# Mutating a nanobody against a YlxR domain-containing protein

The target was a YlxR domain-containing protein from Desulfitobacteriaceae: MKTKKIPMRMCLGCQEMKPKKELLRIVKVQDDVLEFDETSKKNGRGAYLCKDQACLEKAVKQRKFQKILGLDPSEEVLGKLGKQCDLP

The starting nanobody, numbered sequentially rather than by an antibody scheme, was: QVQLVESGGGLVQPGGSLRLSCAASGFSVGDYMMIWVRQAPGKGPEWIAYIIDEYSVYRDDSTKGRFTISRDNAKNTLYLQMTSLKPEDTALYYCARAGPSGERSGYRGPGTQVTVSS

Predicted starting complex, target first:
């Protein structure tokens, strides 16, 4: 069928398919805790986000983390995600 | 046209307090993620706090418990309440709004100087 196998995931914010390596991963780990998965090695249900403050803003305002993962991110997780985006 | 203008900086003694204001025009502060950033001489920019909405607020650990970000939508103004100021808080403070997706630059003001010295 297709000859290319580039892992693609949808960004929570912009809802566009992007190469997985270009995205931040947020994972719901044991006991319903959200974590920023810096290494992409954590086990659990994951969601993805562009390294872009506009995408982070949209995902938070539209409560995409709650909808997809069942939890809103903590202040700590928001801080870690925000720091992965460039400052204006 | 989007504009951001900071005010409220100045010279203050250690342990003192200041309230910085960021007056916005061309957009509503309540509709966007808003950020406070500081930059000391010879150092890179350091983001201090951001607010996405009333339930989604981040404050950097370096200012933990001392600085509070807030906004007044009726005045279209973002605030940074600063307490227990230390000499290491000396910097140019500016507010910012994220720009278009995929752009590094956004909208920022010229900044207001905060100097903490005896």
């Amino acid at each position: 069928m297709k000859t290319k196998k580039i892992p693609m995931r949808m960004c929570l914010g912009c809802q566009e398919m992007k190469p997985k390596k270009e995205l931040l991963r947020i994972v719901k780990v044991q006991d319903d805790v959200l974590e920023f998965d810096e290494t992409s090695k954590k086990n659990g249900r994951g969601a993805y986000l562009c390294k872009d403050q506009a995408c982070l803003e949209k995902a938070v305002k539209q409560r995409k983390f709650q909808k997809i993962l069942g939890l809103d991110p903590s202040e700590e997780v928001l801080g870690k995600l925000g720091k992965q985006c460039d400052l204006p | 046209q989007v504009q951001l203008v900071e005010s409220g900086g100045g010279l203050v003694q250690p342990g003192g307090s200041l309230r910085l204001s960021c007056a916005a025009s061309g957009f509503s502060v309540g509709d966007y993620m808003m950020i406070w950033v500081r930059q000391a001489p010879g150092k890179g920019p350091e983001w201090i706090a951001y607010i996405i909405d009333e339930y989604s607020v981040y404050r950097d650990d370096s200012t933990k418990g001392r600085f509070t970000i807030s906004r007044d939508n009726a005045k279209n103004t973002l605030y940074l309440q600063m307490t227990s100021l230390k000499p290491e808080d000396t910097a140019l403070y500016y507010c910012a709004r994220a720009g278009p997706s995929g752009e590094r630059s956004g909208y920022r003001g010229p900044g207001t100087q905060v100097t903490v010295s005896s």

All structures and binding outcomes here were predicted by computer, not measured.

Step 1. Tyrosines 50 and 58 of the binder went to asparagine, and alanine 98 to leucine. In CDR2, Tyr50 had packed against target Leu78 and hydrogen-bonded to its backbone, while Tyr58 lay across target Glu75, Gly79 and Lys83. Ala98, in CDR3, grazed target Gln53. The predicted verdict was greatly reduced binding. No reliable pose emerged, probably because two short amides could not replace the rings, though the leucine may have contributed.

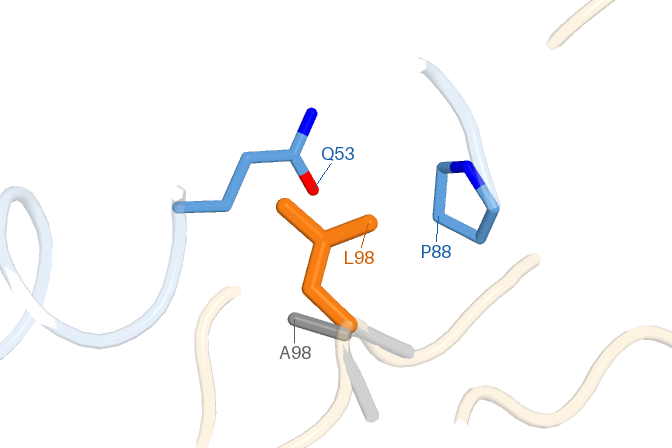
Alanine 98 to leucine near target Gln53 and Pro88, overlaid on the template pose, with the old side chain gray, the new one orange and the target blue. Dashes in these pictures mark polar contacts in a single prediction; some don't hold up in repeat predictions, and the text doesn't count them.

Step 2. Isoleucine 35 went to arginine, isoleucine 52 to leucine and glycine 106 to glutamate. Ile35 (CDR1) had rested on target Pro88, which Gly106 (CDR3) brushed, and Ile52 (CDR2) on target Val60 and Lys61. In this variant, the modelled interaction was disfavoured. The binder could not be placed with confidence; new charges beside a nonpolar proline were one plausible cause.

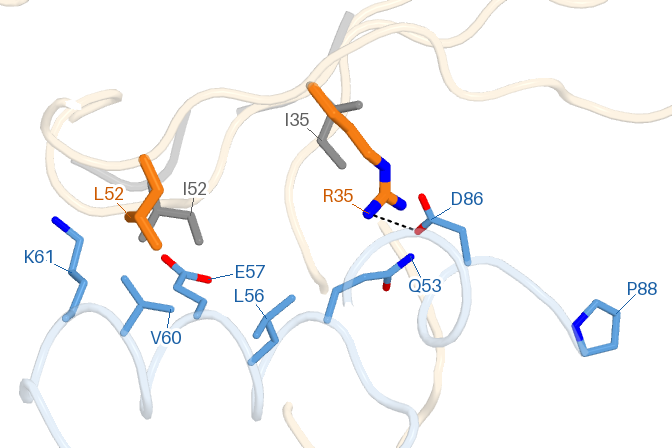
Isoleucine 52 to leucine and isoleucine 35 to arginine, with target Val60, Lys61 and Pro88.

Step 3. Isoleucine 52, against target Val60 and Lys61, went to methionine, and alanine 98, beside target Gln53, to valine. Once these mutations were made, the predicted interaction was undermined. The pose was uncertain, but both replacements were hydrophobic, suggesting that shape mattered at one site or both.

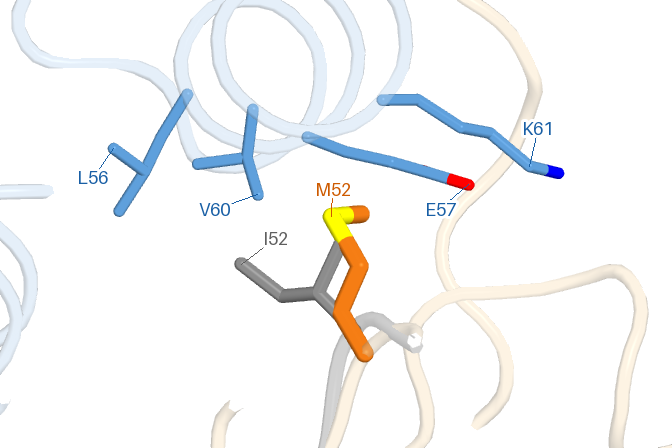
Isoleucine 52 to methionine, with target Leu56, Glu57, Val60 and Lys61.

Step 4. Within CDR2, isoleucine 52 went to proline, serine 56 to aspartate and arginine 59 to tyrosine. Ile52 had covered target Val60 and Lys61, Ser56 skimmed target Val60 and Leu78, and Arg59 held target Glu75 through a salt bridge and a backbone hydrogen bond. As modelled, the combination appeared to impair binding, leaving no dependable pose. Removing a positive charge and adding a negative one near the glutamate may have hurt, as may the proline's backbone constraint.

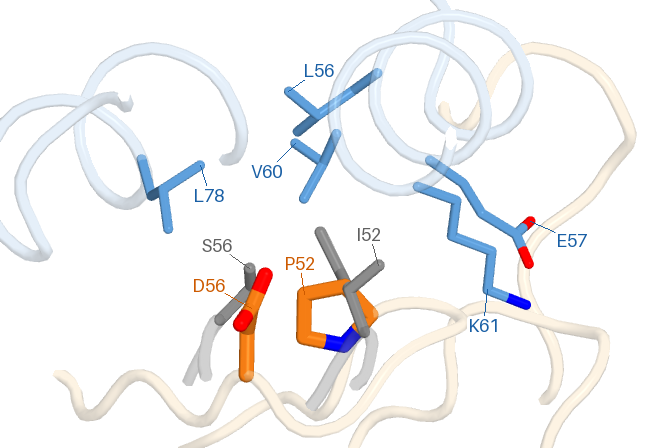
Serine 56 to aspartate and isoleucine 52 to proline, overlaid on the template pose near target Val60, Lys61 and Leu78.

Step 5. Tyrosine 32 went to glutamine, isoleucine 35 to tryptophan and valine 57 to tyrosine. Ile35 had sat against target Pro88, whereas Tyr32 (CDR1) only grazed target Glu57 and Lys61, and Val57 (CDR2) target Glu75 and Leu78. Predicted affinity was about level, and the starting design remained the template. In a shifted pose, Gln32 stayed peripheral, Trp35 met target Gln53, and Tyr57 packed against target Glu75 and Leu78. Binder Tyr58 lost its packing on target Gly79 and Lys83, so gains and losses may have cancelled.

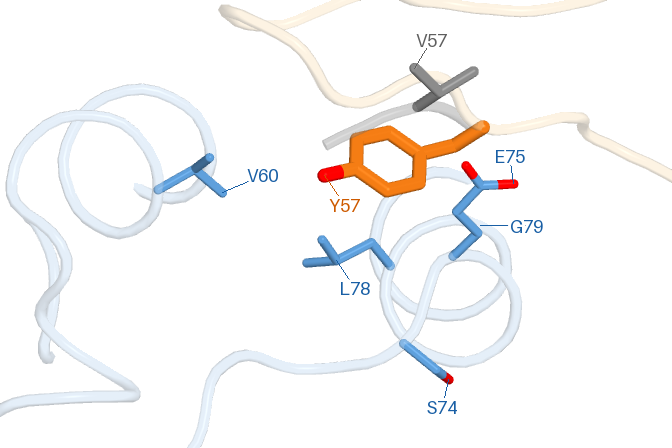
Valine 57 to tyrosine near target Glu75, Leu78 and Gly79, with the old binder overlaid on the new pose.

Step 6. Isoleucine 52 and glycine 102 both went to arginine. The former had leaned on target Val60 and Lys61; the latter, in CDR3, had made a backbone hydrogen bond to target Asp52. The computed verdict was much weaker binding. With no trustworthy pose, one could only infer that Arg52 ill suited a valine and lysine patch, or that the loop needed glycine's flexibility.

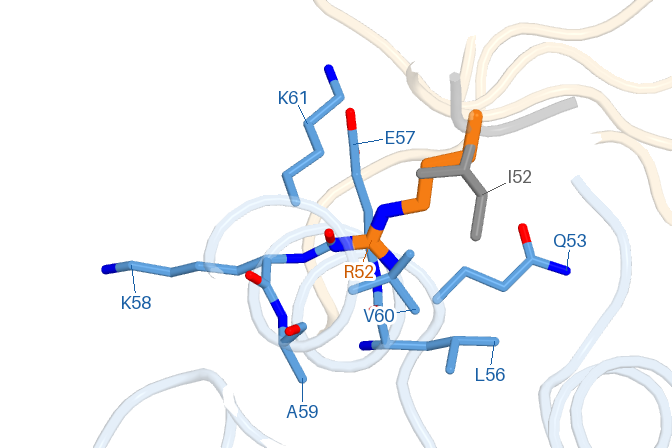
Isoleucine 52 to arginine, overlaid on the template pose near target Glu57, Val60 and Lys61.

Step 7. Isoleucine 52 went to valine, tyrosine 58 to proline and glycine 102 to lysine. On the target, Ile52 had touched Val60 and Lys61, Tyr58 had spanned Glu75, Gly79 and Lys83, and Gly102 had bonded to Asp52. Interaction was predicted to be disfavoured, and no clear pose formed. Proline removed both an aromatic surface and a hydrogen bond to target Lys83, a plausible cost, although the three effects were inseparable.

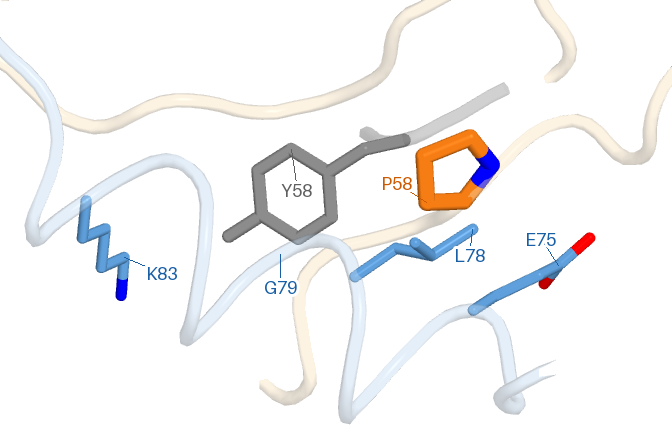
Tyrosine 58 to proline, with target Glu75, Leu78, Gly79 and Lys83.

Step 8. Tyrosine 32 went to histidine and proline 100 to serine. Tyr32 had lightly touched target Glu57 and Lys61, while Pro100, in CDR3, had no consistent partner. With both mutations made, the modelled interaction was strengthened, and this became the template. His32 kept the same glancing contacts and Ser100 just reached target Ala54. The contacts did not explain the gain; releasing the proline might have let the loop settle better.

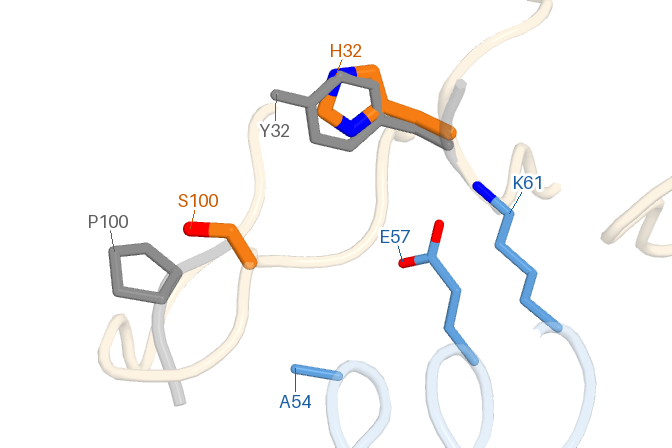
Tyrosine 32 to histidine and proline 100 to serine, with target Ala54, Glu57 and Lys61.

Step 9. Isoleucine 52, now against target Glu57, Val60 and Lys61, went to tryptophan, and arginine 59, paired with target Glu75, to asparagine. In the model, this appeared to weaken binding. The pose shifted and Trp52 kept the same neighbours, but Asn59 made no lasting contact, and binder Tyr58 lost its hydrogen bond to target Lys83. Extra packing by binder Ile35 and Trp47 apparently could not repay the lost polar interactions.

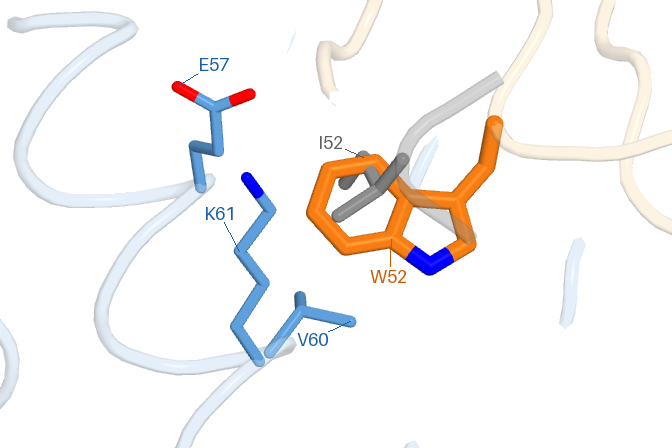
Isoleucine 52 to tryptophan, with target Glu57, Val60 and Lys61.

Step 10. Valine 57 went to leucine and tyrosine 58 to serine. Val57 had brushed target Glu75, while Tyr58 lay on target Gly79 and hydrogen-bonded to target Lys83. The variant gave a large loss of predicted affinity and no reliable pose. A helical glycine leaves a flat surface that suits a ring, and serine was probably too short to cover it or reach the lysine.

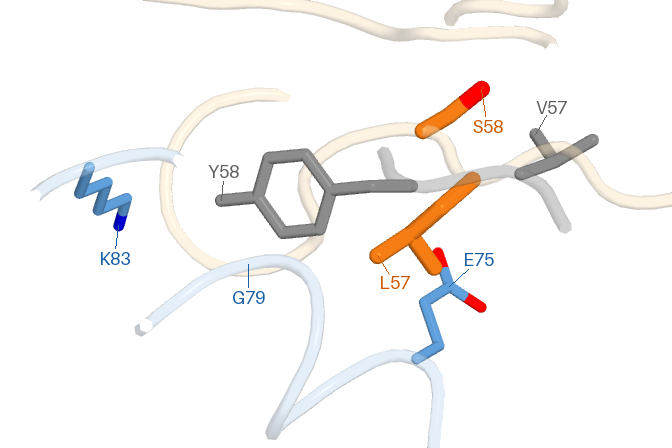
Valine 57 to leucine and tyrosine 58 to serine, overlaid on the template pose near target Glu75, Gly79 and Lys83.

Step 11. Isoleucine 52 to valine and tyrosine 58 to proline recurred, this time with binder Gly102 intact. Ile52 had contacted target Glu57, Val60 and Lys61, and Tyr58 target Gly79 and Lys83. The verdict was sharply reduced predicted binding, with the placement unresolved. On this template the pair was thus damaging without the lysine of step 7, presumably through lost packing or a distorted CDR2.

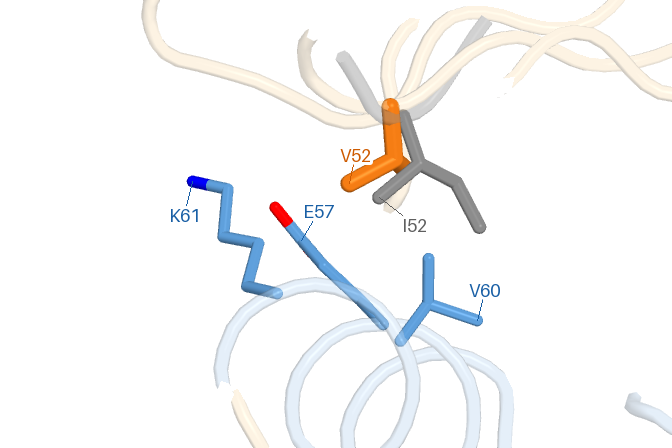
Isoleucine 52 to valine, with target Glu57, Val60 and Lys61.

Step 12. Tyrosine 50 went to isoleucine, isoleucine 52 to aspartate and serine 100 to isoleucine. Tyr50 had gripped target Leu78, Ile52 had lain on target Glu57, Val60 and Lys61, and Ser100 had grazed target Ala54. The computed interaction was strongly disfavoured, without a convincing pose. Ile50 lacked the hydrogen-bonding hydroxyl, and Asp52 would have put a carboxylate beside the target's glutamate, both likely penalties.

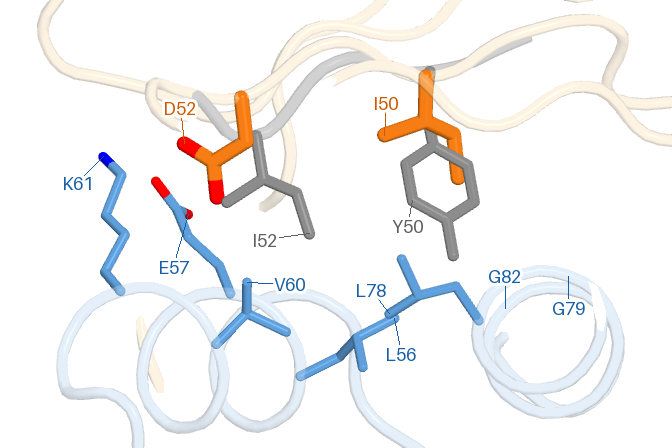
Tyrosine 50 to isoleucine and isoleucine 52 to aspartate, overlaid on the template pose near target Glu57, Val60, Lys61 and Leu78.

Step 13. Tyrosine 50 went to tryptophan, serine 100 to glycine and arginine 104 to tyrosine. Tyr50 had bonded to the backbone of target Leu78, Ser100 bordered target Ala54, and Arg104, in CDR3, formed a salt bridge with target Asp86. Once these were in place, the predicted interaction was severely undermined. New contacts could not be assigned, but tryptophan probably could not reproduce the tyrosine's geometry, and the charge pair was gone too.

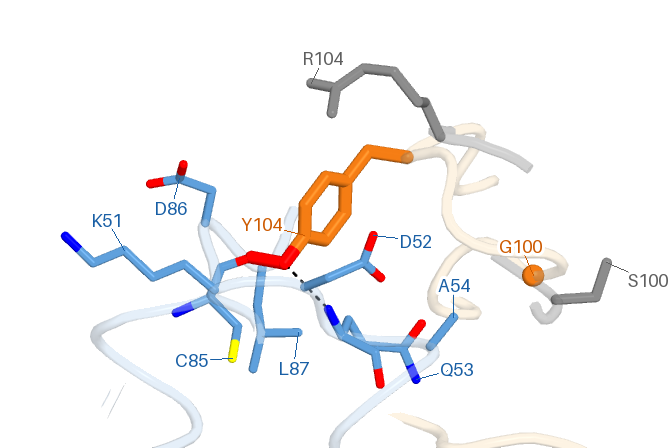
Arginine 104 to tyrosine and serine 100 to glycine, with target Gln53, Ala54 and Asp86.

Step 14. Serine 100, near target Ala54, went to glutamate, and arginine 104, the partner of target Asp86, again to tyrosine. Modelling suggested that the pair impaired binding. Glu100 still only skimmed the alanine, while Tyr104 packed against the aspartate. A neutral ring was probably a poor exchange for a complementary charge, though the added glutamate may have shared the blame.

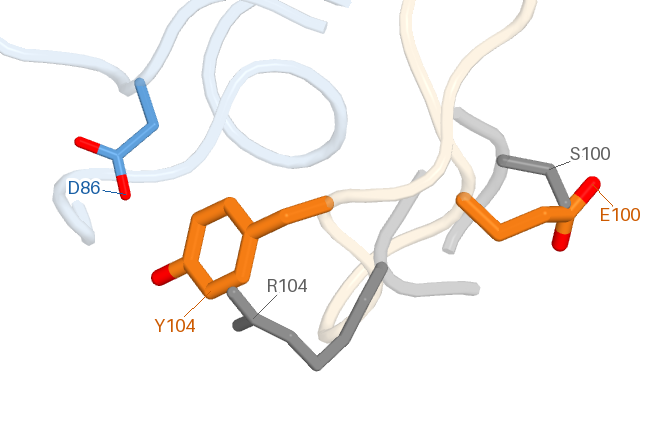
Arginine 104 to tyrosine and serine 100 to glutamate, with target Asp86 and the old binder overlaid on the new pose.

Step 15. Aspartate 31 went to tyrosine and serine 101 to asparagine. Asp31 (CDR1) had made a backbone hydrogen bond to target Lys61, and Ser101 (CDR3) had brushed target Cys14 and Ala54. The result was a loss of predicted affinity. Tyr31 kept the backbone bond and Asn101 grazed only the alanine, but binder Arg104 lost its salt bridge to target Asp86. That indirect loss, or removing an acid near the lysine, could have been responsible.

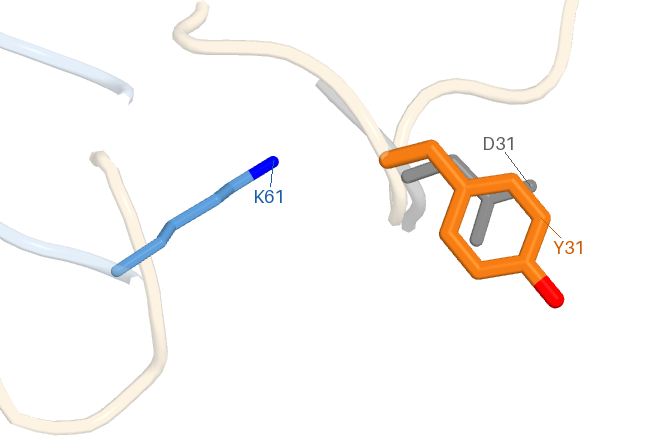
Aspartate 31 to tyrosine, with target Lys61.

Step 16. Glutamate 54 went to glycine, glycine 99 to alanine and serine 101 to arginine. Glu54 (CDR2) had lacked a stable contact; in CDR3, Gly99 had just reached target Gln53 and Ala54, and Ser101 target Cys14 and Ala54. The predicted verdict was greatly improved binding, and the variant became the template. Arg101 formed a salt bridge with target Glu16, Ala99 packed against target Gln53 and made a backbone hydrogen bond to it, and Gly54 grazed target Glu75. The pose shifted: framework Trp47 gained packing on target Lys83 and a main-chain hydrogen bond with target Pro88, while binder Tyr58 let go of target Gly79 and Lys83. The new charge pair, closer CDR3 packing and removal of an acid near target Glu75 could all have helped.

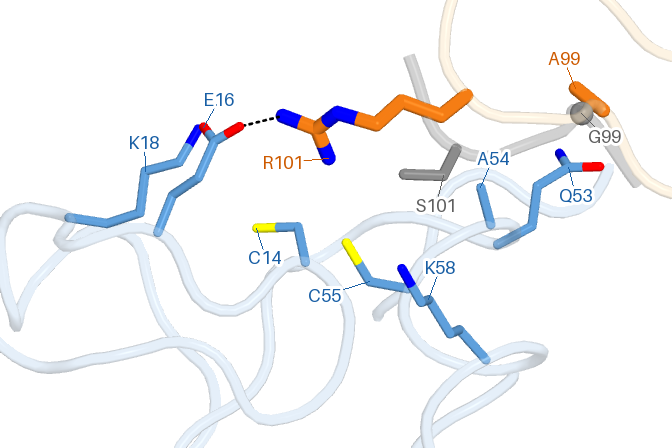
Serine 101 to arginine and glycine 99 to alanine, with target Cys14, Glu16, Gln53 and Ala54.

Step 17. Isoleucine 35 went to aspartate, alanine 98 to serine and serine 100 to valine. In the new template, Ile35 had bordered target Gln53 and Leu87, Ala98 packed against that glutamine, and Ser100 skimmed target Ala54. Interaction was predicted to be heavily disfavoured. No secure pose remained, and the cost of burying an aspartate near the leucine was one likely reason.

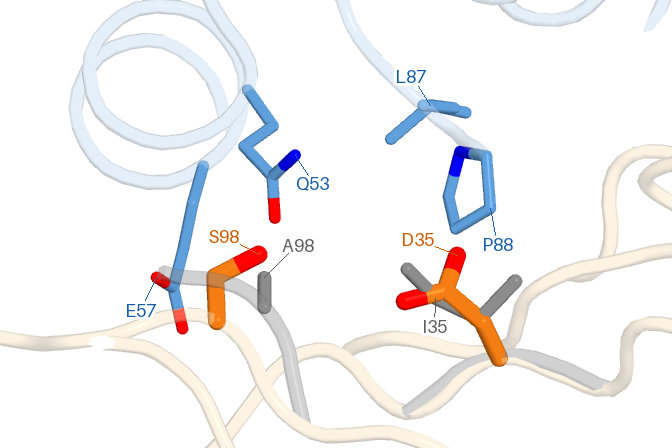
Alanine 98 to serine and isoleucine 35 to aspartate, overlaid on the template pose near target Gln53, Leu87 and Pro88.

Step 18. Methionine 33 went to tyrosine, serine 56 to glycine and arginine 59 to tyrosine. Met33 (CDR1) had packed against target Gln53 and Glu57, and the three had made backbone hydrogen bonds to target Glu57, Glu75 and Lys83, respectively. With these mutations made, the modelled interaction was greatly weakened and the pose indeterminate. Backbone bonds can survive substitution, so the trouble may have been rigid rings replacing flexible chains, or glycine loosening CDR2.

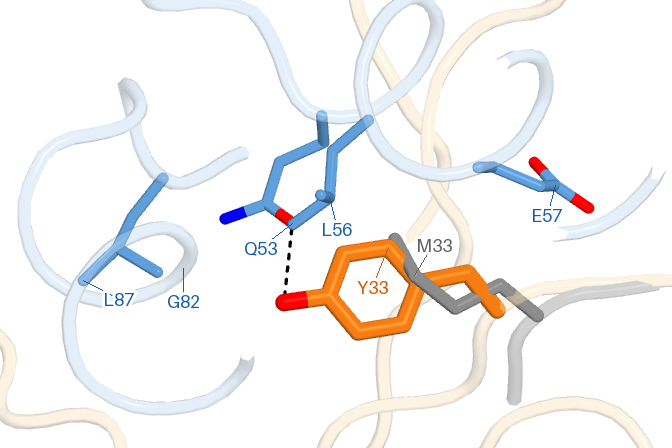
Methionine 33 to tyrosine, with target Gln53, Leu56, Glu57 and Leu87.

Step 19. Histidine 32 went back to tyrosine, and aspartate 53 to glycine. His32 had grazed target Glu57 and Lys61, and Asp53 (CDR2) had rested against that lysine. As modelled, the pair appeared to impair binding severely, and the binder could not be reliably placed. Tyr32 had been compatible with the starting pose, so suspicion fell more on losing the acid beside the lysine and leaving consecutive glycines in CDR2, though neither mutation was tested alone.

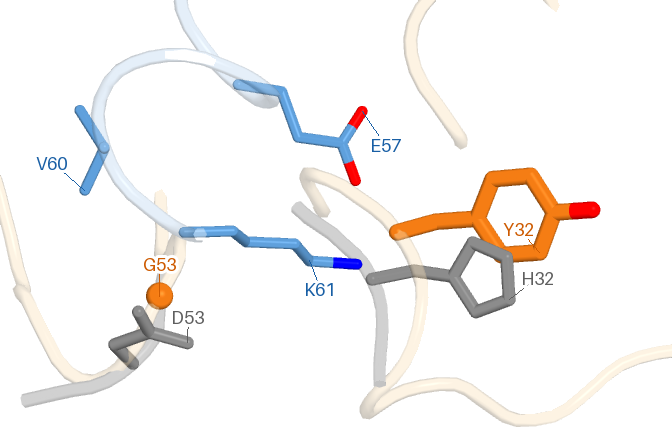
Histidine 32 to tyrosine and aspartate 53 to glycine, with target Glu57, Val60 and Lys61.

The best design was the template from step 16, with a confident modelled interface and far better predicted binding than the start. It carried His32 and Ser100 from step 8, together with Gly54, Ala99 and Arg101: QVQLVESGGGLVQPGGSLRLSCAASGFSVGDHMMIWVRQAPGKGPEWIAYIIDGYSVYRDDSTKGRFTISRDNAKNTLYLQMTSLKPEDTALYYCARAASRGERSGYRGPGTQVTVSS

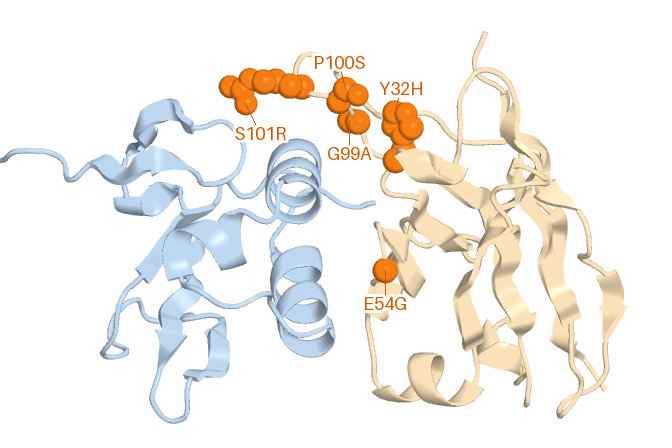
The whole final complex, with the target pale blue, the binder pale orange and side chains that differ from the start as orange spheres.

The predictions favoured a binder that laid hydrophobic and aromatic side chains on the target's helices: Met33 against target Gln53 and Glu57, Ile52 against target Glu57, Val60 and Lys61, and Tyr50, Tyr55 and Val57 around target Leu78. Framework Val37, Pro45 and Trp47 received the target's tail at Leu87 and Pro88. Complementary charges surrounded this packing, with binder Asp53 beside target Lys61, binder Asp60 paired with target Lys83, and binder Arg101 with target Glu16. Small alanines at binder positions 98 and 99 suited target Gln53.

Because mutations always came in groups, the cautions for individual positions were inferences. Every variant replacing binder Tyr50, Ile52, Tyr58, Arg59 or Ala98 fared worse, although Tyr58 was tested only before the pose changed in step 16. The predictions favoured keeping those residues, avoiding charges at binder positions 35 and 52 and prolines in CDR2, and seeking gains at loop positions that made little contact, especially where an opposite charge on the target lay within reach.